# Minibinder variants against an Elizabethkingia ADP ribosyltransferase domain-containing protein

The starting design was a helical, 66-residue minibinder with no reliably predicted placement on its target, an ADP ribosyltransferase domain-containing protein from Elizabethkingia. All structures and binding effects here were computed, and only experiments could confirm them.

Target sequence: MTGFYSTQEKLMNEALEKLPVYESESLLYRIENLTDVQINEYYKVGKEITNKHFTSSSYDLFSIGEAMRKRKFTVLIRIESKNGKLIEAISTLKDEAEVIFKSNTTFYVDKFTENINPLDPFGSKIKTIIIKEK

Starting design: MIREKYKKILSKYYSEEEVEKIFKNLEEVGFDDVLDSEKQLRRAIAAVLYTSKREPKEVLLKIMNQ

Here is the predicted structure of the unmutated complex.
Amino acid sequence: MTGFYSTQEKLMNEALEKLPVYESESLLYRIENLTDVQINEYYKVGKEITNKHFTSSSYDLFSIGEAMRKRKFTVLIRIESKNGKLIEAISTLKDEAEVIFKSNTTFYVDKFTENINPLDPFGSKIKTIIIKEK
Amino acid sequence: MIREKYKKILSKYYSEEEVEKIFKNLEEVGFDDVLDSEKQLRRAIAAVLYTSKREPKEVLLKIMNQ
């Protein structure tokens, strides 16, 4: 059953529920290291996806740029949030600007593009996927 | 405005074409909100300089310390 949670997942979702909602109009971002096959299988434009795991993201462009330099990635995910939770109150690194979505959050896949990387405009184009929380 | 302030700072170290490319890219991919917040604009510019490995030390420090 998709409604069955481990004890750890349930406790995390309960803790997240107590945190403030990210209410800014600014988009949230994450990077992922997925093959083209994985992208096409999971991120189908016009479809909904449900991420069984907690989804982490950030509204701080420096944090995303730092991750891009330090980690391998193939796709930039832009997220329009509805109920994402600001974890600043429990984070020792408050300037990371992390927003976490509960497990089993559903997103609508709005758009797929290949554009110049906003944080590396002199590099190669990157895949960008826009998703919207339901 | 805020954008013109940082374009002038960057123009002392980079060509006009390079500065325009940085700002055009931030605008085109939906980072418009960033360009209206000085804190976020500073961090976005610093992120571009760091990520693209265009790190003239003086510019990065000046931007990050404002």

Each round mutated the parent sequence, meaning the best binder so far, and was compared with it.

Round 1. Glutamate 18 to phenylalanine, in helix 2, was paired with phenylalanine 31 to alanine, in a loop. Neither had assignable contacts. Against the parent sequence, the variant lost on predicted affinity. It also lacked a dependable placement, leaving the loss unexplained.

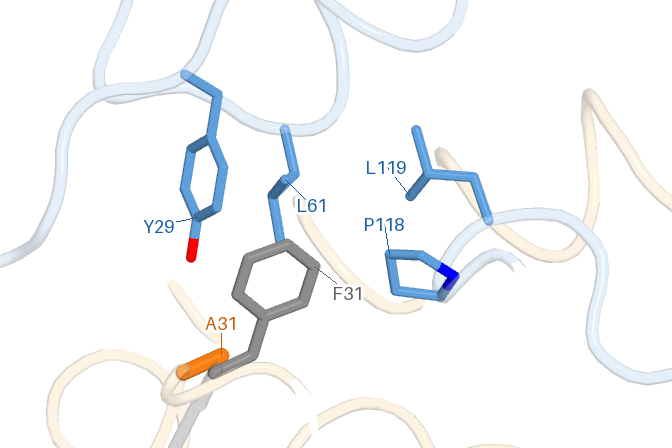
Binder phenylalanine 31 (gray) to alanine (orange), with target Tyr29, Leu61, Pro118 and Leu119 (blue). In every panel, a dashed line is a polar contact in that particular model; the discussion ignores those that don't recur across predictions.

Round 2. Two loop residues changed, glycine 30 to glutamate and arginine 54 to valine. With these applied, contact with the target was expected to weaken. The binder's position stayed uncertain.

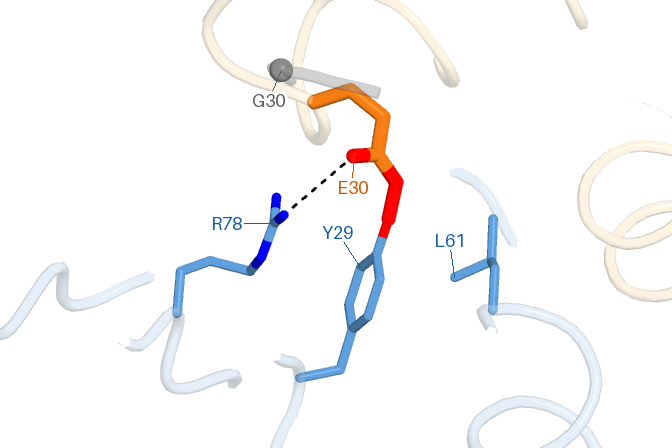
Glycine 30 to glutamate, with target Tyr29, Leu61 and Arg78.

Round 3. Lysine 21 to glutamate, in helix 2, accompanied phenylalanine 31 to valine. The bottom line was poorer predicted binding, again with no trustworthy interface to interpret.

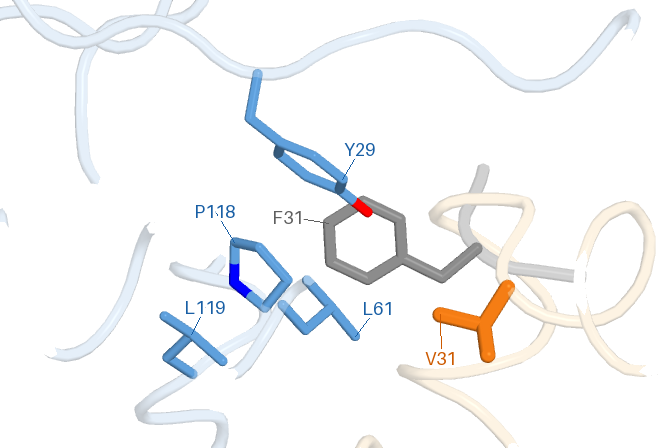
Phenylalanine 31 to valine, with target Tyr29, Leu61, Pro118 and Leu119.

Round 4. Alanine 47 to methionine, in helix 4, was tried alone. Carrying it, the modelled complex appeared less stable. The binder still had no settled position, and the starting design remained the parent sequence.

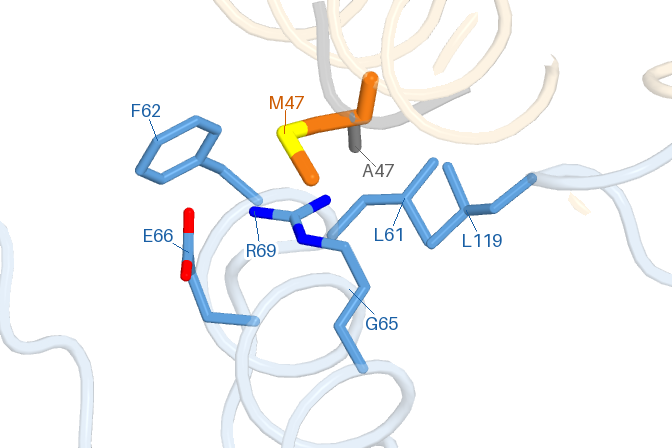
Alanine 47 to methionine, with target Phe62, Gly65 and Leu119.

Round 5. Leucine 26 to phenylalanine, in helix 2, accompanied phenylalanine 31 to tryptophan. The variant won by a wide margin on predicted affinity and became the parent sequence. The binder now had a defined position, with its Phe26 against target Pro118. Its Trp31 lay against target Tyr29, Leu61, Pro118 and Leu119 and hydrogen-bonded to that tyrosine. The larger rings probably anchored it on this hydrophobic patch, though neither mutation was tested alone.

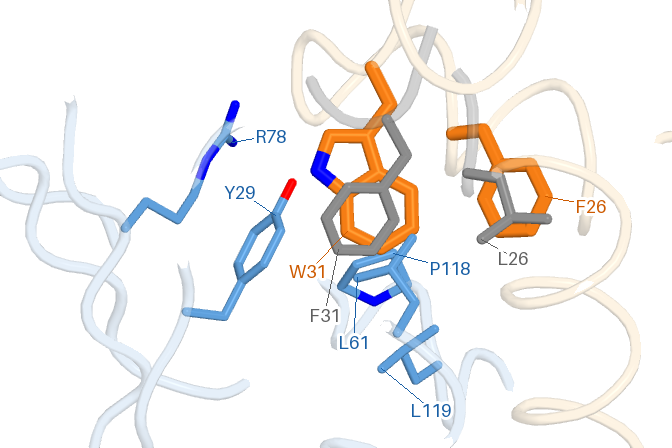
Leucine 26 to phenylalanine and phenylalanine 31 to tryptophan, with target Tyr29, Leu61, Pro118 and Leu119.

Round 6. Valine 48 to phenylalanine changed a helix 4 residue that touched target Leu119 and Pro121. Binding was expected to weaken sharply. The binder could no longer be placed reliably, suggesting too little room for a ring against this target loop.

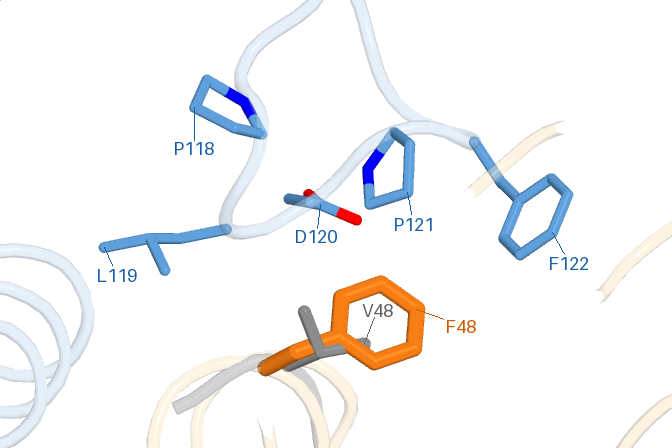
Valine 48 to phenylalanine, with target Leu119 and Pro121.

Round 7. Tyrosine 50 to glutamate replaced a helix 4 ring lying against target Phe62, Glu66 and Arg69. The result was much poorer predicted binding. The glutamate formed a salt bridge with target Arg69 but lost the other two partners, so a charge pair apparently could not replace broad aromatic packing.

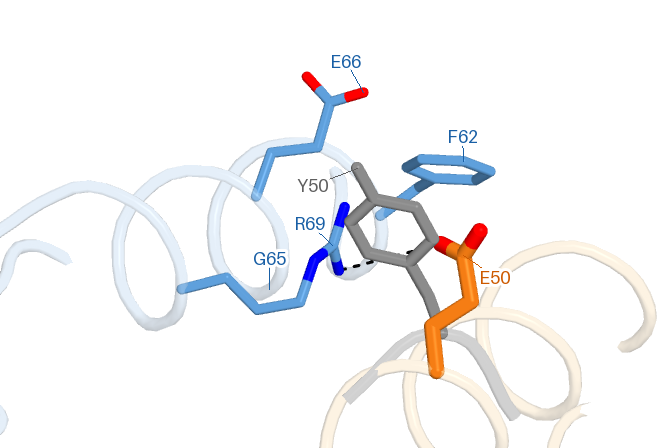
Tyrosine 50 to glutamate, with target Phe62, Glu66 and Arg69.

Round 8. Glutamate 18 to aspartate shortened a side chain resting on target Phe122. The modelled complex appeared more stable, and the mutation was kept. The aspartate held the same partner, while binder Val29 gained target Asn115 and binder Trp31 gained target Leu76 and Arg78. Other contacts lapsed, so the benefit may have come from a shift in overall seating.

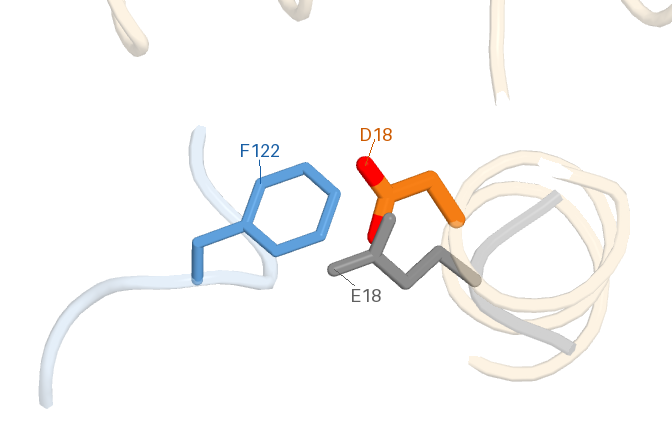
Glutamate 18 to aspartate, with target Phe122.

Round 9. Aspartate 18 to glutamate, beside target Phe122, came with glutamine 40 to lysine in helix 4. The glutamine had touched target Ser26 and hydrogen-bonded to the backbone of target Tyr59. The variant lost heavily on predicted affinity. The lysine bonded to target Ser26 instead, and binder Asp33 lost its salt bridge to target Arg78. Undoing round 8 probably contributed too.

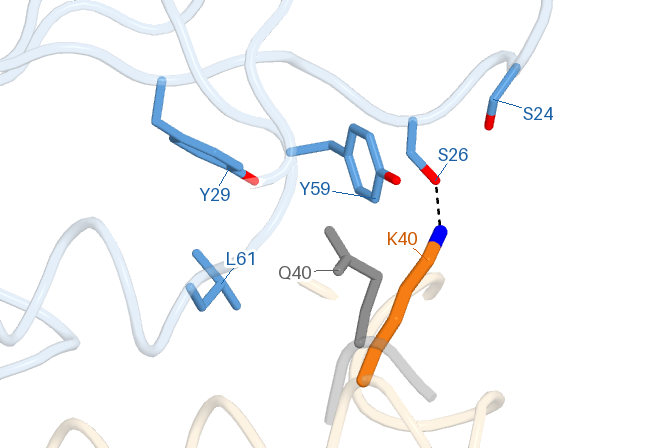
Glutamine 40 to lysine, with target Ser26 and Tyr59.

Round 10. Isoleucine 22 to tryptophan, in helix 2, accompanied alanine 47 to tryptophan. The isoleucine had touched target Phe122, and the alanine target Phe62 and Leu119. Binding was expected to weaken greatly. Both tryptophans hydrogen-bonded to the target backbone, but binder Asp18 and Lys21 came off target Phe122, suggesting that the added bulk displaced helix 2.

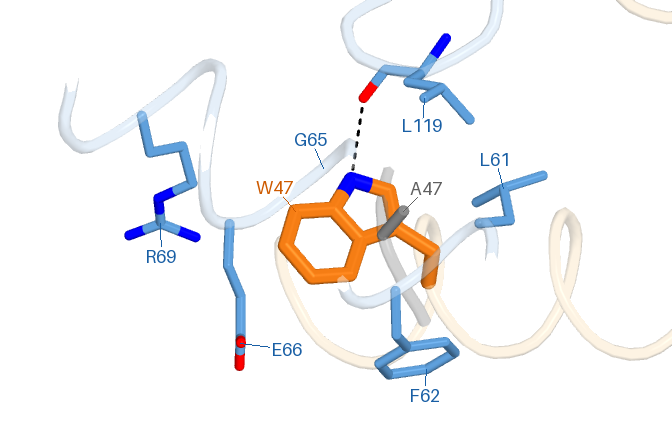
Alanine 47 to tryptophan, with target Phe62, Glu66, Arg69 and Leu119.

Round 11. Helix 5 received lysine 57 to asparagine and leucine 61 to phenylalanine. The lysine had formed a salt bridge with target Glu66, while the leucine had no lasting partner. The outcome was far poorer predicted binding. Neither new residue engaged the target consistently, and the lost charge pair was a plausible but unisolated cause.

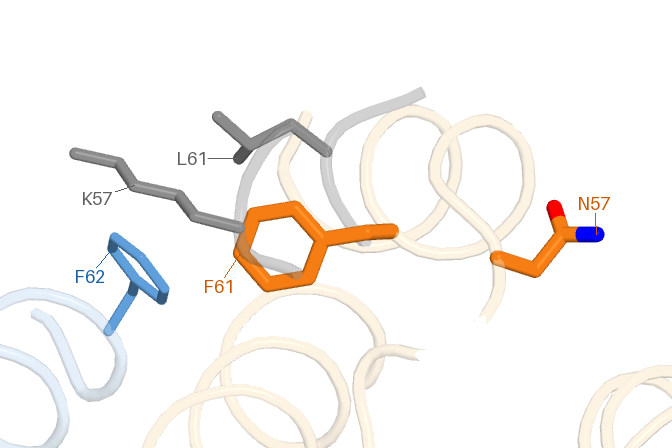
Lysine 57 to asparagine and leucine 61 to phenylalanine, with target Phe62 and the old binder overlaid on the new pose.

Round 12. Phenylalanine 26 to leucine accompanied tyrosine 50 to glutamine. The phenylalanine had grazed target Pro118 and Leu119, and the tyrosine had covered target Phe62, Glu66 and Arg69. The modelled complex appeared far less stable. Its arrangement became uncertain, plausibly through lost aromatic packing, as in round 7.

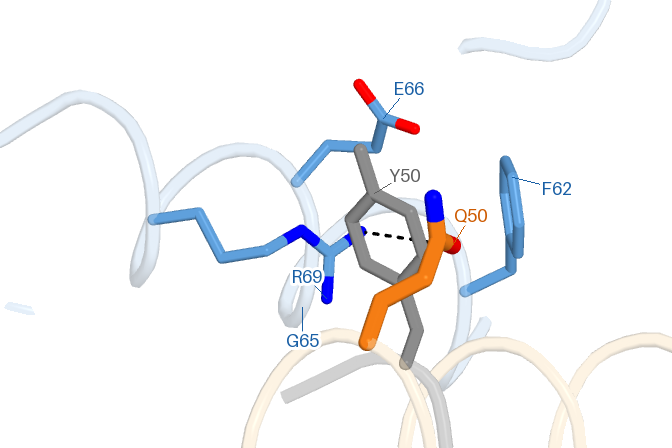
Tyrosine 50 to glutamine, with target Phe62, Glu66 and Arg69.

Round 13. Isoleucine 22 to arginine and arginine 54 to tryptophan changed two residues touching target Phe122. The variant lost badly on predicted affinity and had no clear placement. Either a new charge or a bulky ring could have disturbed the packing around that phenylalanine.

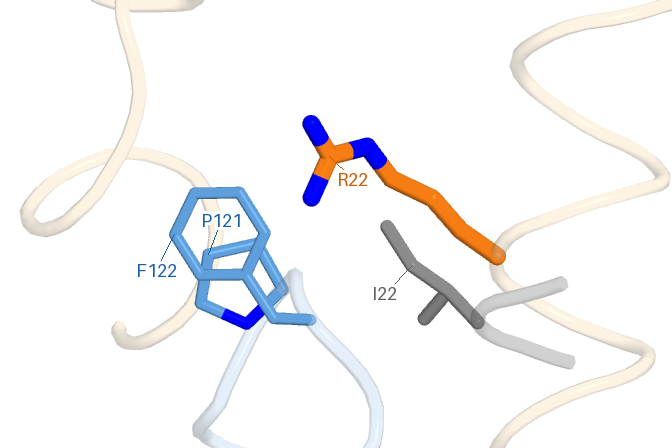
Isoleucine 22 to arginine, with target Pro121 and Phe122.

Round 14. Valine 34 to alanine, in helix 3, accompanied leucine 61 to valine. Binder Val34 had touched target Leu61, whereas the binder's own Leu61 had no regular partner. Binding was expected to weaken markedly. The alanine only brushed target Ser26, so lost hydrophobic cover may have mattered, although the helix 5 mutation could also have contributed.

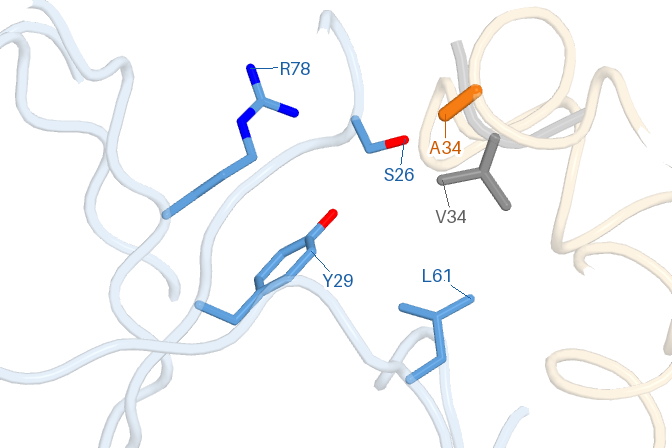
Valine 34 to alanine, with target Ser26 and Leu61.

Round 15. Alanine 44 to arginine changed a helix 4 residue sitting against target Leu61. The bottom line was much poorer predicted binding. The arginine kept that partner, but binder Trp31 lost target Tyr29 and binder Val29 lost target Asn115. The long, charged side chain probably shifted the interface.

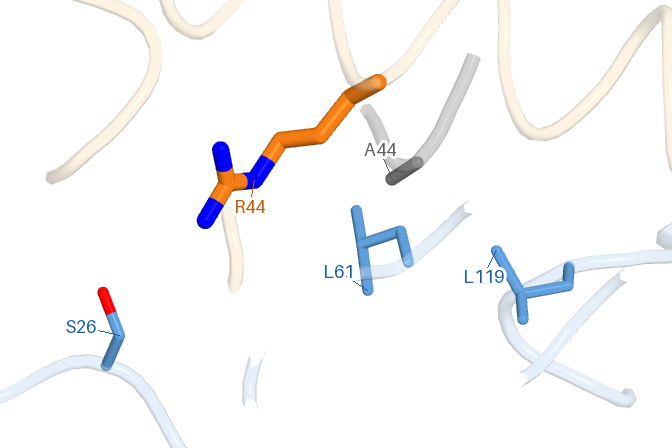
Alanine 44 to arginine, with target Ser26, Leu61 and Leu119.

Round 16. Serine 37 to asparagine, at a loop position without a consistent partner, accompanied threonine 51 to isoleucine in helix 4. The threonine had touched target Gly65 and hydrogen-bonded to the backbone of target Leu119. The modelled complex appeared more stable, and both mutations were kept. The isoleucine fitted against target Gly65, Met68, Leu119 and Asp120, while the asparagine only skimmed target Ser26. Wider nonpolar packing may have outweighed the lost hydrogen bond, though the mutations were not separated.

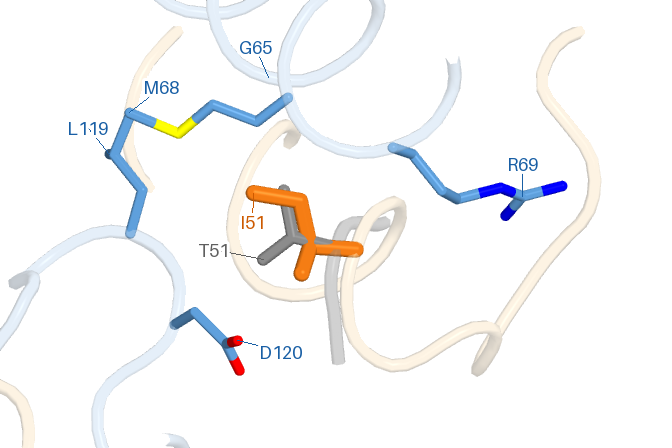
Threonine 51 to isoleucine, with target Gly65, Met68, Leu119 and Asp120.

Round 17. Aspartate 18 to glutamate and valine 48 to isoleucine lengthened residues touching target Phe122 and Leu119, respectively. The variant roughly tied on predicted affinity and was not kept. Both contacts survived, and the isoleucine also reached target Pro121. Position 48 seemed to tolerate modest growth, although opposing effects could have cancelled.

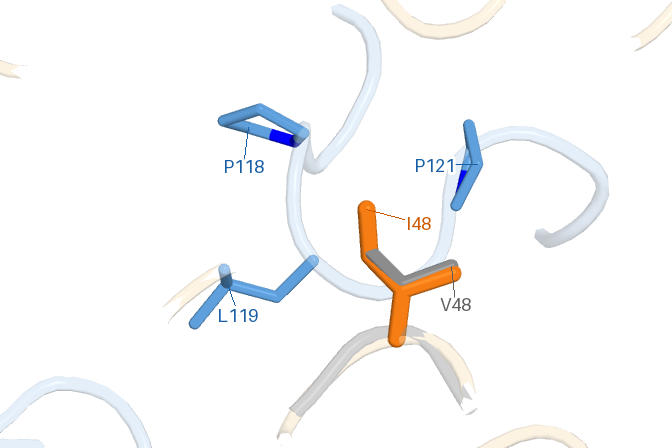
Valine 48 to isoleucine, with target Pro118, Leu119 and Pro121.

Round 18. Glutamate 28 to lysine, in helix 2, accompanied glutamine 40 to methionine. The glutamate had grazed target Asn115 and Ile116, and the glutamine had bonded to the backbone of target Tyr59. Binding was expected to persist about unchanged, and the parent sequence stayed. The lysine found no lasting partner and the methionine rested on target Ser26, suggesting that the glutamine's hydrogen bond was replaceable.

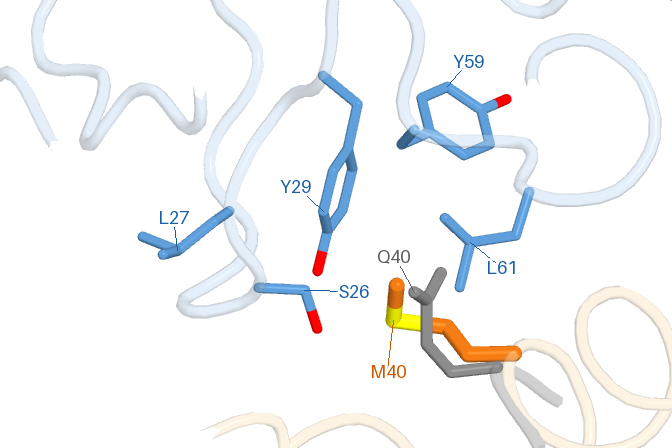
Glutamine 40 to methionine, with target Ser26 and Tyr59.

Round 19. Valine 29 to tryptophan enlarged a helix 2 residue touching target Asn115 and Pro118. The result was poorer predicted binding. The new ring also reached target Leu76, Arg78 and Thr128, but binder Trp31 lost its packing against target Tyr29 and Leu76. The two tryptophans may have competed for one surface.

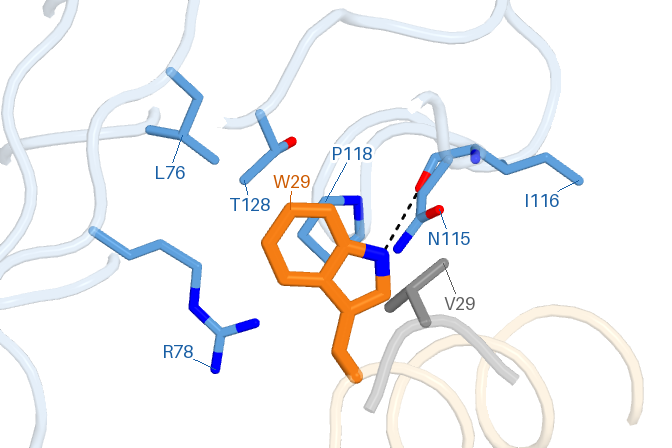
Valine 29 to tryptophan, with target Leu76, Arg78, Asn115 and Pro118.

The best design came from round 16, with a confidently modelled interface and far better predicted binding than the start. It carried Asp18, Phe26, Trp31, Asn37 and Ile51.

Final design: MIREKYKKILSKYYSEEDVEKIFKNFEEVGWDDVLDNEKQLRRAIAAVLYISKREPKEVLLKIMNQ

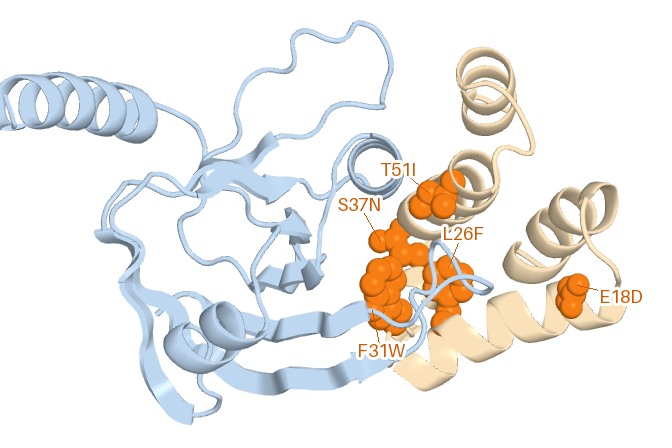
The final complex, with the target pale blue, the binder pale orange and side chains that differ from the start as orange spheres.

The predictions favored a binder that covered target Leu61, Pro118 and Leu119 with nonpolar side chains: aromatic Phe26 and Trp31, medium-sized Val29, Val34, Val48 and Ile51, and small Ala44 and Ala47. They also favored binder Tyr50 across target Phe62, Glu66 and Arg69, and binder Asp18 and Ile22 beside target Phe122. Salt bridges completed the interface, from binder Asp33, Arg43 and Lys57 to target Arg78, Asp60 and Glu66, respectively. The predictions disfavored large side chains at binder positions 29, 44, 47 and 48, loss of the ring at 50 and, on evidence from paired mutations only, replacement of binder Ile22, Val34 or Lys57.